Designing a minibinder against holo-[acyl-carrier-protein] synthase

The target is holo-[acyl-carrier-protein] synthase from the Parcubacteria group.

Target sequence: MNSVRKNIGFDLVEIARFKKLGKNAPFFKKVFTERERLYCFLYKNPFPHLAGIFAAKEAAAKALGVNKFPFAAIEVRHAPSGKPELWLGGKRIKRVAVSISHTDTAAGAVVIVNGR

Starting binder sequence: MKLSKEELIEELNKLPTDKDSAKELLQYVVDYFGDLTEEEKHIVDVLEKNIESAKDPKELKLVMEVFAEPVLPRIKKEQ

In silico complex, binder last:
Amino acid sequence: MNSVRKNIGFDLVEIARFKKLGKNAPFFKKVFTERERLYCFLYKNPFPHLAGIFAAKEAAAKALGVNKFPFAAIEVRHAPSGKPELWLGGKRIKRVAVSISHTDTAAGAVVIVNGR
Amino acid sequence: MKLSKEELIEELNKLPTDKDSAKELLQYVVDYFGDLTEEEKHIVDVLEKNIESAKDPKELKLVMEVFAEPVLPRIKKEQ
């Protein structure tokens, strides 16, 4: 039986997808938690941040092998270092590493799940 | 009055539970950085609005936690 297994998820998202919806789109309340929306809308341009968090949720689903959890069930937070973290049910998922980056036009995320 | 770096980090980690304390902490952060970029001015404006509109201590705590996330990394980098 495999005692250590690394699962990797990656996702790349066009920022324009979110910009075209507009800041008041009902979609954002469906996908993002209140904490995530408060974070993103601190910035004058929230869309790179929204896209990055969305990409992280998608990458997490792929890495965890979970196809049917609600996007809002996984919450992306930032450690004091600025490093992104994943939270589920109010608890940090410690066996997960997350990296998020963006250009002017796209955001991407990688999630690595460590066994054990 | 301007806090030291260490004092500001300590205050940000404690996070205030009332609006007056939250506004005071925000002023300490503004004073610490001095000349704010346009993005930072926007963040301060949004934060002031979110603090004032918070309905209870739980919502205020969330507002301040979310603010501390972008601020703490910047303070630590200025060493």

Every structure and binding effect here is a model's prediction, not a measurement.

The first step makes four changes to the binder: Glu39→Asn, Val46→Thr, Glu65→Gln and Lys76→Arg. Glu39 lies against the target's Tyr43 and Lys44 and hydrogen-bonds to the Lys44 backbone. Val46 touches target Leu42, Glu65 forms a salt bridge with target Arg35, and Lys76 grazes target Pro80. Computed binding goes down sharply, and the model cannot place the binder reliably. Losing the charge opposite Arg35 may contribute, but no single change can be blamed.

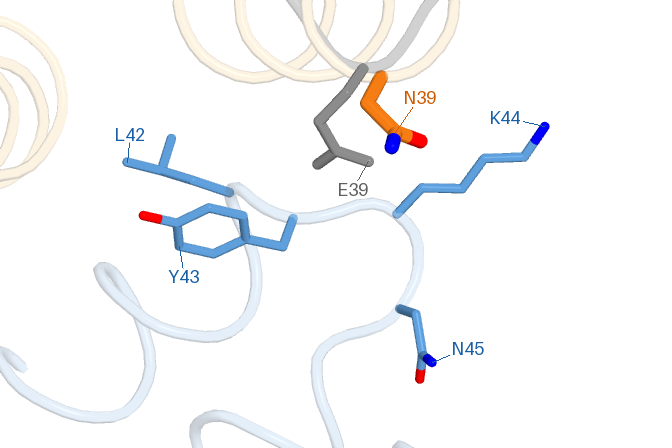
Binder Glu39→Asn near target Tyr43 and Lys44, with the old side chain gray, the new one orange and target residues blue. Dashes in these pictures mark polar contacts in a single prediction; the text follows the consensus of the predictions, so the two can differ.

The starting sequence remains the working design, and next receives Leu62→Ile and Phe67→His, both in helix 4. Leu62 rests on the target's Glu34, Arg35 and Leu38, while Phe67 only brushes its Leu42. The pair is strongly disfavored by the calculation, with no dependable pose. Isoleucine branches closer to the backbone and histidine is more polar, so either could disturb nonpolar packing.

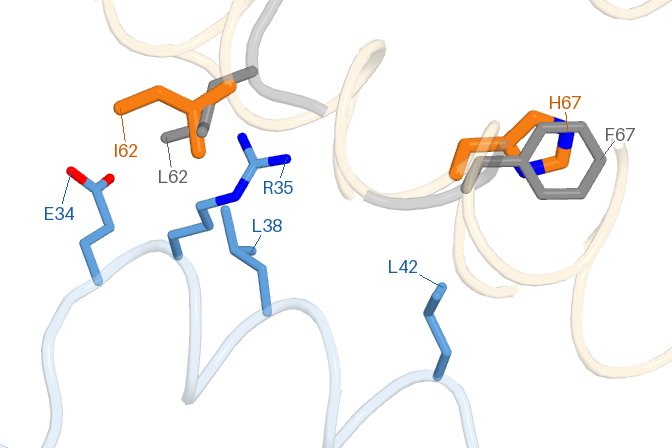
Leu62→Ile and Phe67→His with target Glu34, Arg35, Leu38 and Leu42.

Step three combines Ile43→Val, Glu59→His, Glu69→Asn and Lys76→Asp. Ile43 contacts the target's Leu42 and Tyr43, Glu59 sits near its like-charged Glu34, and Lys76 skims its Pro80. Glu69 pairs with target Arg35 and lies against Tyr39 and His78. The variant is far inferior by the score, and its placement is uncertain. Shortening and neutralizing the well-connected Glu69 is one plausible cause.

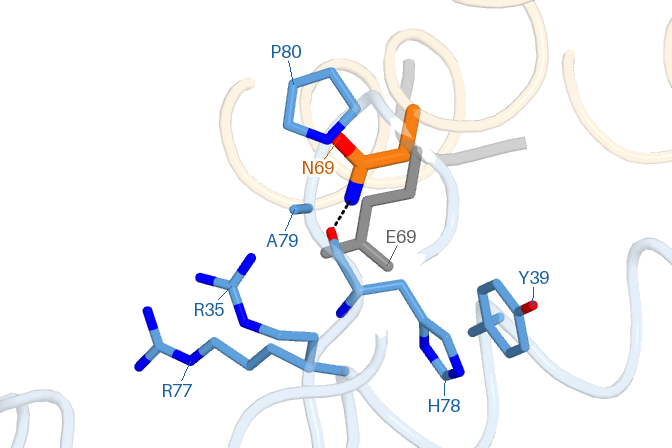
Glu69→Asn with target Arg35, Tyr39 and His78.

Step four tries Glu59→Lys, Leu62→Pro, Glu65→Thr and Glu69→Leu. The old residues line one face of helix 4, with the first two near target Glu34 and the other two salt-bridged to target Arg35. Computed binding drops steeply, and no convincing complex emerges. Both partners of Arg35 are gone and proline tends to break helices, which could mask any useful change in the set.

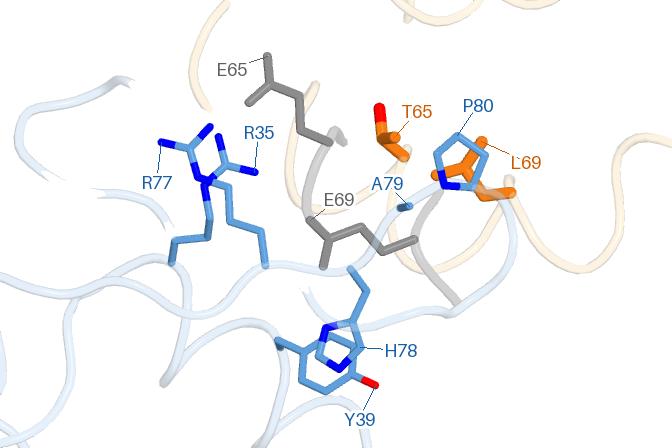
Glu69→Leu and Glu65→Thr near target Arg35, Tyr39 and His78, with the variant overlaid on the earlier design's pose.

Step five makes Pro73→Ala and Lys76→Trp. Pro73 sits against the target's Pro80, Ser81 and Gly82, and Lys76 has only its slight contact with Pro80. The calculation favors the pair, and both changes enter the working design. Ala73 makes a backbone-to-backbone hydrogen bond with target Pro80, and Trp76 lies against Ser81. Unlike proline, alanine has an amide hydrogen to donate, and a broad ring can cover the loop's surface. Either could account for the gain.

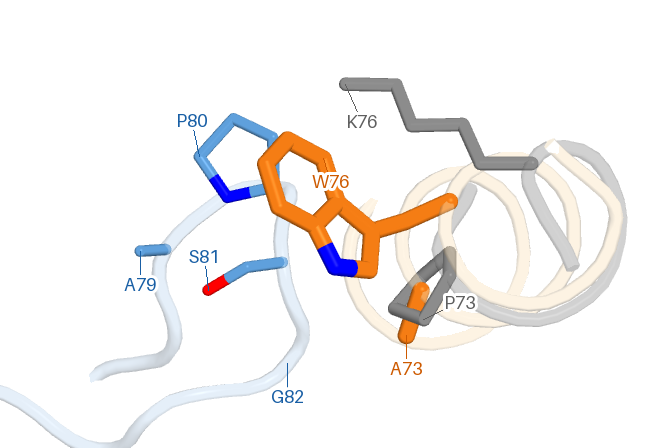
Pro73→Ala and Lys76→Trp with target Pro80, Ser81 and Gly82.

Step six is Glu59→Lys alone, replacing the acid that sits near the target's Glu34. Computed binding goes up, and the lysine is kept. It forms a salt bridge with Glu34 and rests against both that residue and target Leu38. Repulsion has apparently become attraction. This same change was present in step four, so a disfavored combination can hide a helpful member.

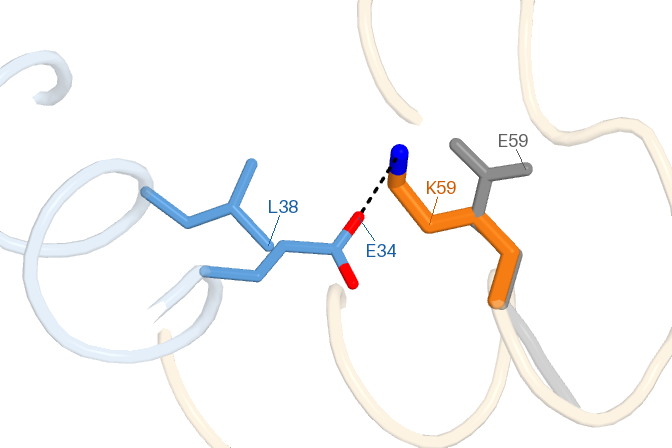
Glu59→Lys with target Glu34 and Leu38.

Step seven, Phe67→Ile, alters a residue at the very edge of contact with target Leu42. By the score, the result is much inferior. Ile67 has no stable target contact, and binder Glu39 comes away from target Tyr43. These small losses hardly explain the drop. The ring may instead support the binder's own helix packing.

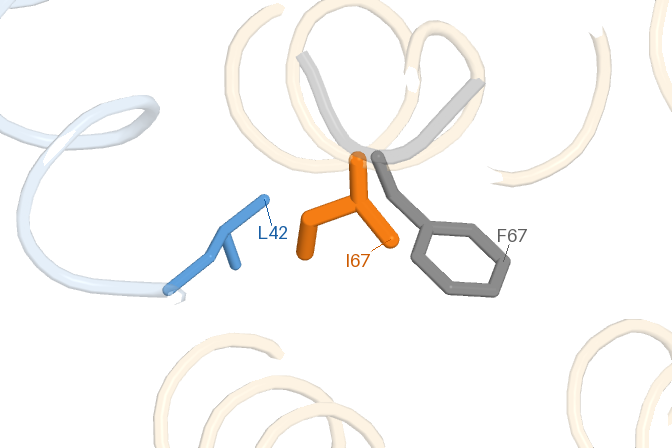
Phe67→Ile with target Leu42.

In step eight, Val66→Ile accompanies Glu69→Asp. Val66 nestles among the target's Arg35, Leu38 and Tyr39. Glu69 bridges to Arg35, touches Tyr39 and His78, and by now hydrogen-bonds to the His78 side chain and backbone. The calculation strongly disfavors the variant and finds no trustworthy pose. An extra carbon may crowd position 66, while one fewer may leave the acid short of its partners.

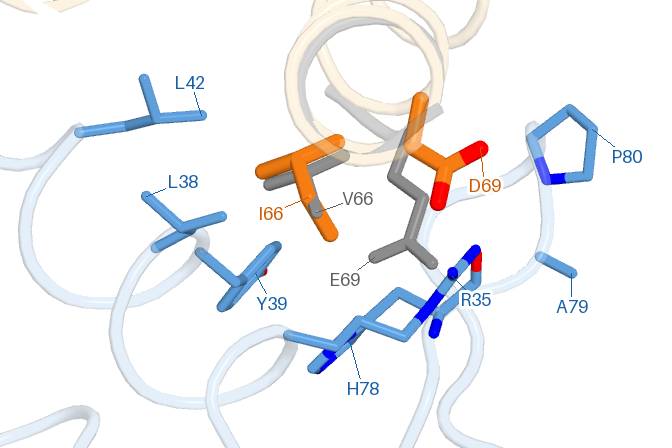
Val66→Ile and Glu69→Asp with target Arg35, Leu38, Tyr39 and His78.

Step nine shortens two acids, through Glu39→Asp and Glu69→Asp. Glu39 touches target Tyr43 and bonds to the Lys44 backbone, while Glu69 links target Arg35, Tyr39 and His78. Computed binding falls a long way. Asp39 makes no lasting contact, Asp69 merely grazes His78, and binder Ile43 loses target Tyr43. The charges are unchanged, so reach probably matters at one or both sites.

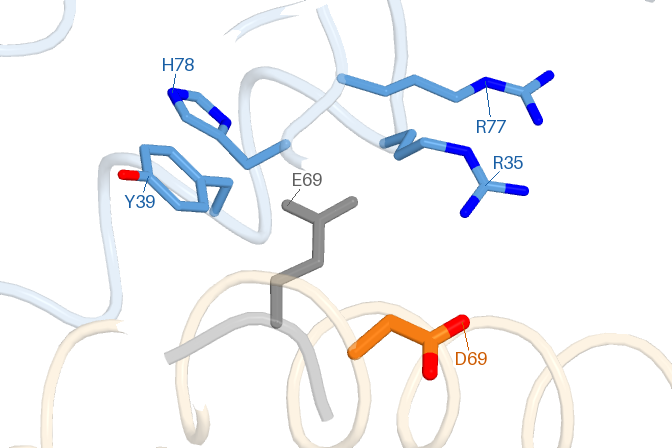
Glu69→Asp with target Arg35, Tyr39 and His78.

Step ten makes Leu72→Met, where the leucine rests on target Pro80. This change is disfavored by the calculation. Methionine still touches Pro80, and binder Val66 gains target Leu42, but Ala73 loses its backbone hydrogen bond and Lys59 its packing against target Glu34. The more flexible side chain may let helix 4 settle differently.

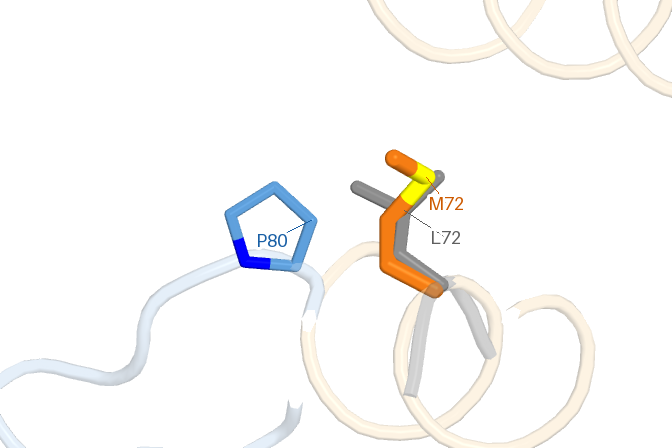
Leu72→Met with target Pro80.

Step eleven combines Lys14→Asn, Val46→Thr, Leu47→Val and Trp76→Phe. Lys14, in a loop, and Leu47, in helix 3, have no regular target contact. Val46 touches target Leu42, and Trp76 touches target Ser81. The variant is superior by the score, and all four changes are carried forward. Thr46 and Phe76 keep those partners, Asn14 stays clear, Val47 brushes Leu42, and binder Val66 also reaches Leu42. A closer fit around that leucine may help, though no individual change can take the credit.

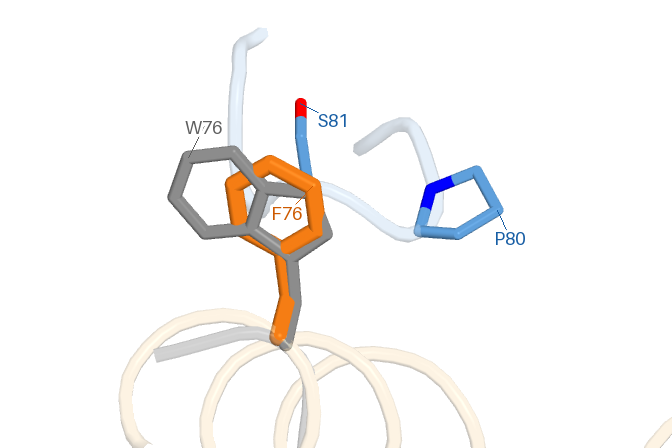
Trp76→Phe with target Pro80 and Ser81.

Step twelve is Glu38→Asp, at a helix 3 position with no persistent target contact. Computed binding is essentially unchanged, and the working design keeps glutamate. Asp38 just grazes target Lys44, apparently too lightly to matter.

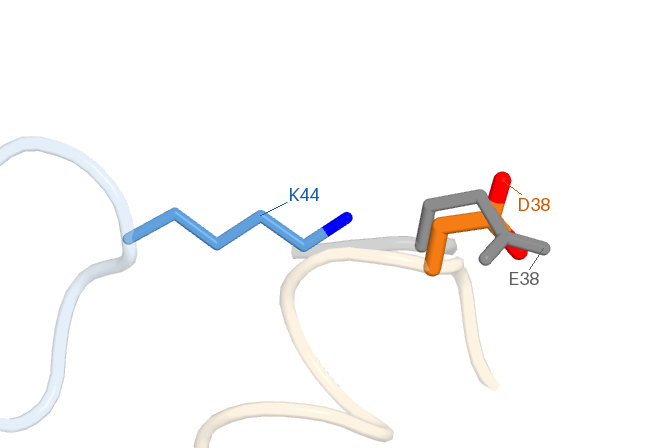
Glu38→Asp with target Lys44.

Step thirteen brings Glu10→Phe, Leu25→Gln, Glu65→Leu and Glu78→Asp. Of these binder residues, only Glu65 steadily engages the target, through its salt bridge with Arg35. The set is heavily disfavored by the calculation. Leu65 lies against Arg35 but cannot pair with its charge. Binder Pro70 gains packing on target Leu42, while Lys59 loses its packing on target Glu34. The missing salt bridge is a likely cost, although the other three changes, still out of contact, could affect the fold.

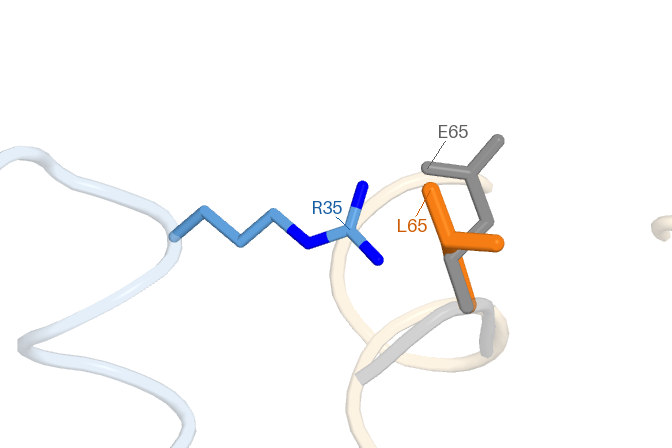
Glu65→Leu with target Arg35.

Step fourteen pairs Glu39→Arg with Ala73→Val. Glu39 contacts target Tyr43 and the Lys44 backbone, and Ala73 hydrogen-bonds to the backbone of target Pro80. Computed binding goes far down. Arg39 finds no steady partner, and Val73 presses on Pro80 and Gly82 without the hydrogen bond. Valine's branching may hold the backbones apart, and a positive charge near Lys44 may also be unwelcome.

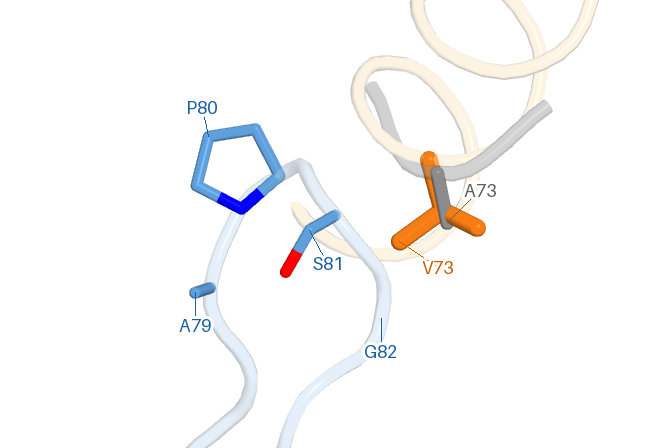
Ala73→Val with target Pro80, Ser81 and Gly82.

Step fifteen is Val66→Tyr, at a residue now surrounded by the target's Arg35, Leu38, Tyr39 and Leu42. The design is far inferior by the score and has no reliable pose. Since this change stands alone, the cause is clear, and the likely reason is that a large ring cannot fit where valine does.

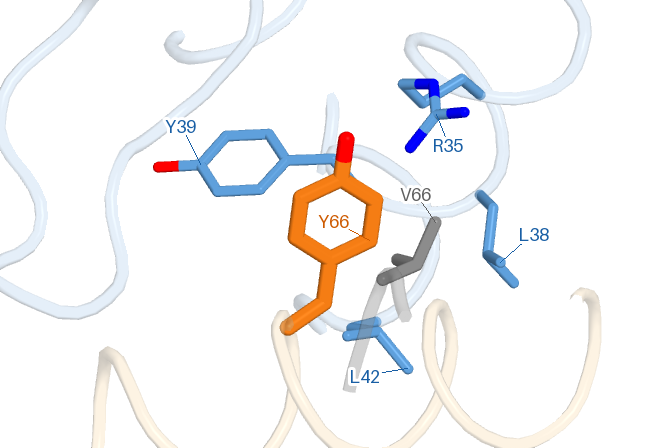
Val66→Tyr with target Arg35, Leu38, Tyr39 and Leu42.

Step sixteen joins Leu62→Ile to Glu69→Arg. Leu62 covers target Glu34, Arg35 and Leu38, and Glu69 holds target Arg35, Tyr39 and His78. The calculation disfavors this by a wide margin. Ile62 loses Glu34, and binder Val66 loses Arg35. Arg69 still bonds to the His78 backbone and touches His78 and Pro80, but the salt bridge and Tyr39 contact are gone. Reversing the charge beside Arg35 is probably costly, though the isoleucine may share the blame.

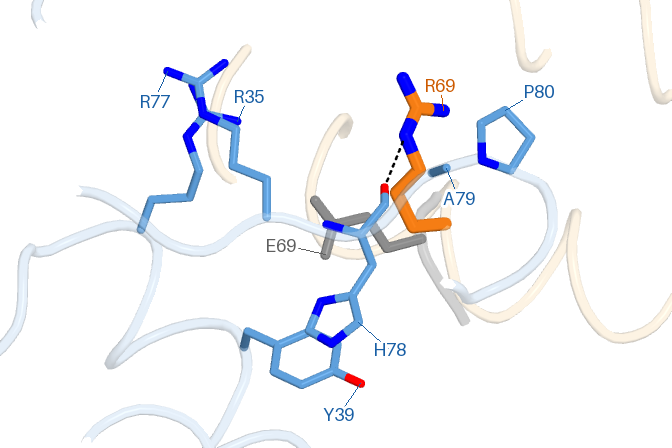
Glu69→Arg with target Arg35, Tyr39, His78 and Pro80.

Step seventeen tests Glu39→Asp alone, shortening the residue that touches target Tyr43 and bonds to the Lys44 backbone. The score rates it about equal, and glutamate stays. Asp39 loses both contacts, so they seem to contribute little. This points to Glu69→Asp as the main problem in step nine, although the working design has changed since then.

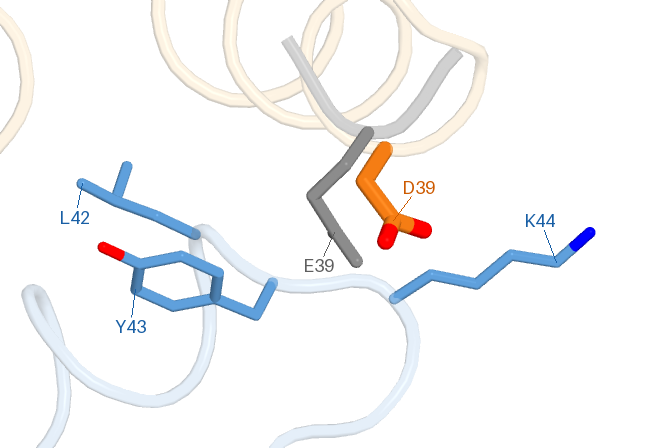
Glu39→Asp with target Leu42, Tyr43 and Lys44.

Step eighteen makes Thr46→Leu, Val66→Leu, Pro70→Leu and Leu72→Tyr. Thr46 touches target Leu42, and Val66 sits among Arg35, Leu38, Tyr39 and Leu42. Pro70 skims target Leu42 and Tyr43, and Leu72 rests on Pro80. Computed binding goes down greatly, leaving no credible pose. Every replacement is larger, so crowding is a reasonable guess, consistent with the other enlargements at position 66.

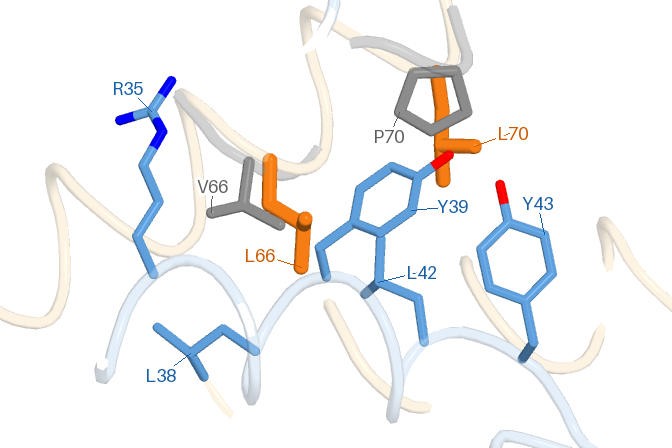
Val66→Leu and Pro70→Leu near target Arg35, Leu38, Tyr39, Leu42 and Tyr43, with the variant overlaid on the earlier design's pose.

The best design is the one from step eleven, with a confidently modelled interface and computed binding far above the start. It carries Lys14→Asn, Val46→Thr, Leu47→Val, Glu59→Lys, Pro73→Ala and, by way of tryptophan, Lys76→Phe.

Final binder sequence: MKLSKEELIEELNNLPTDKDSAKELLQYVVDYFGDLTEEEKHIVDTVEKNIESAKDPKKLKLVMEVFAEPVLARIFKEQ

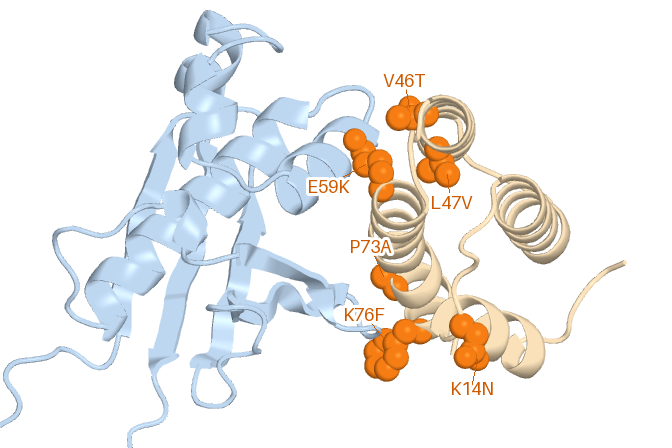
The final complex, with the target pale blue, the binder pale orange and side chains that differ from the start as orange spheres.

Against this target, the predictions favor a binder whose helix 4 matches the charges it faces, with lysine at 59 for target Glu34 and glutamates at 65 and 69 for target Arg35. Position 69 appears to need glutamate's full length to reach His78 as well. Between these charges, Leu62 and a compact Val66 fit the surface around target Leu38. At the target's Pro80 and Ser81 loop, the favored arrangement is leucine at 72, a small residue with a free backbone amide at 73, and an aromatic ring at 76. In helix 3, His42, Ile43 and Thr46 cover the target's Leu42 to Lys44 stretch, while positions 38 and 39 each accept either acid.

The predictions argue against bulk at 66, methionine at 72, and replacing Phe67 despite its slight target contact. They also caution against losing either acid facing Arg35, or placing isoleucine at 62 or valine at 73, though that evidence comes only from combined changes.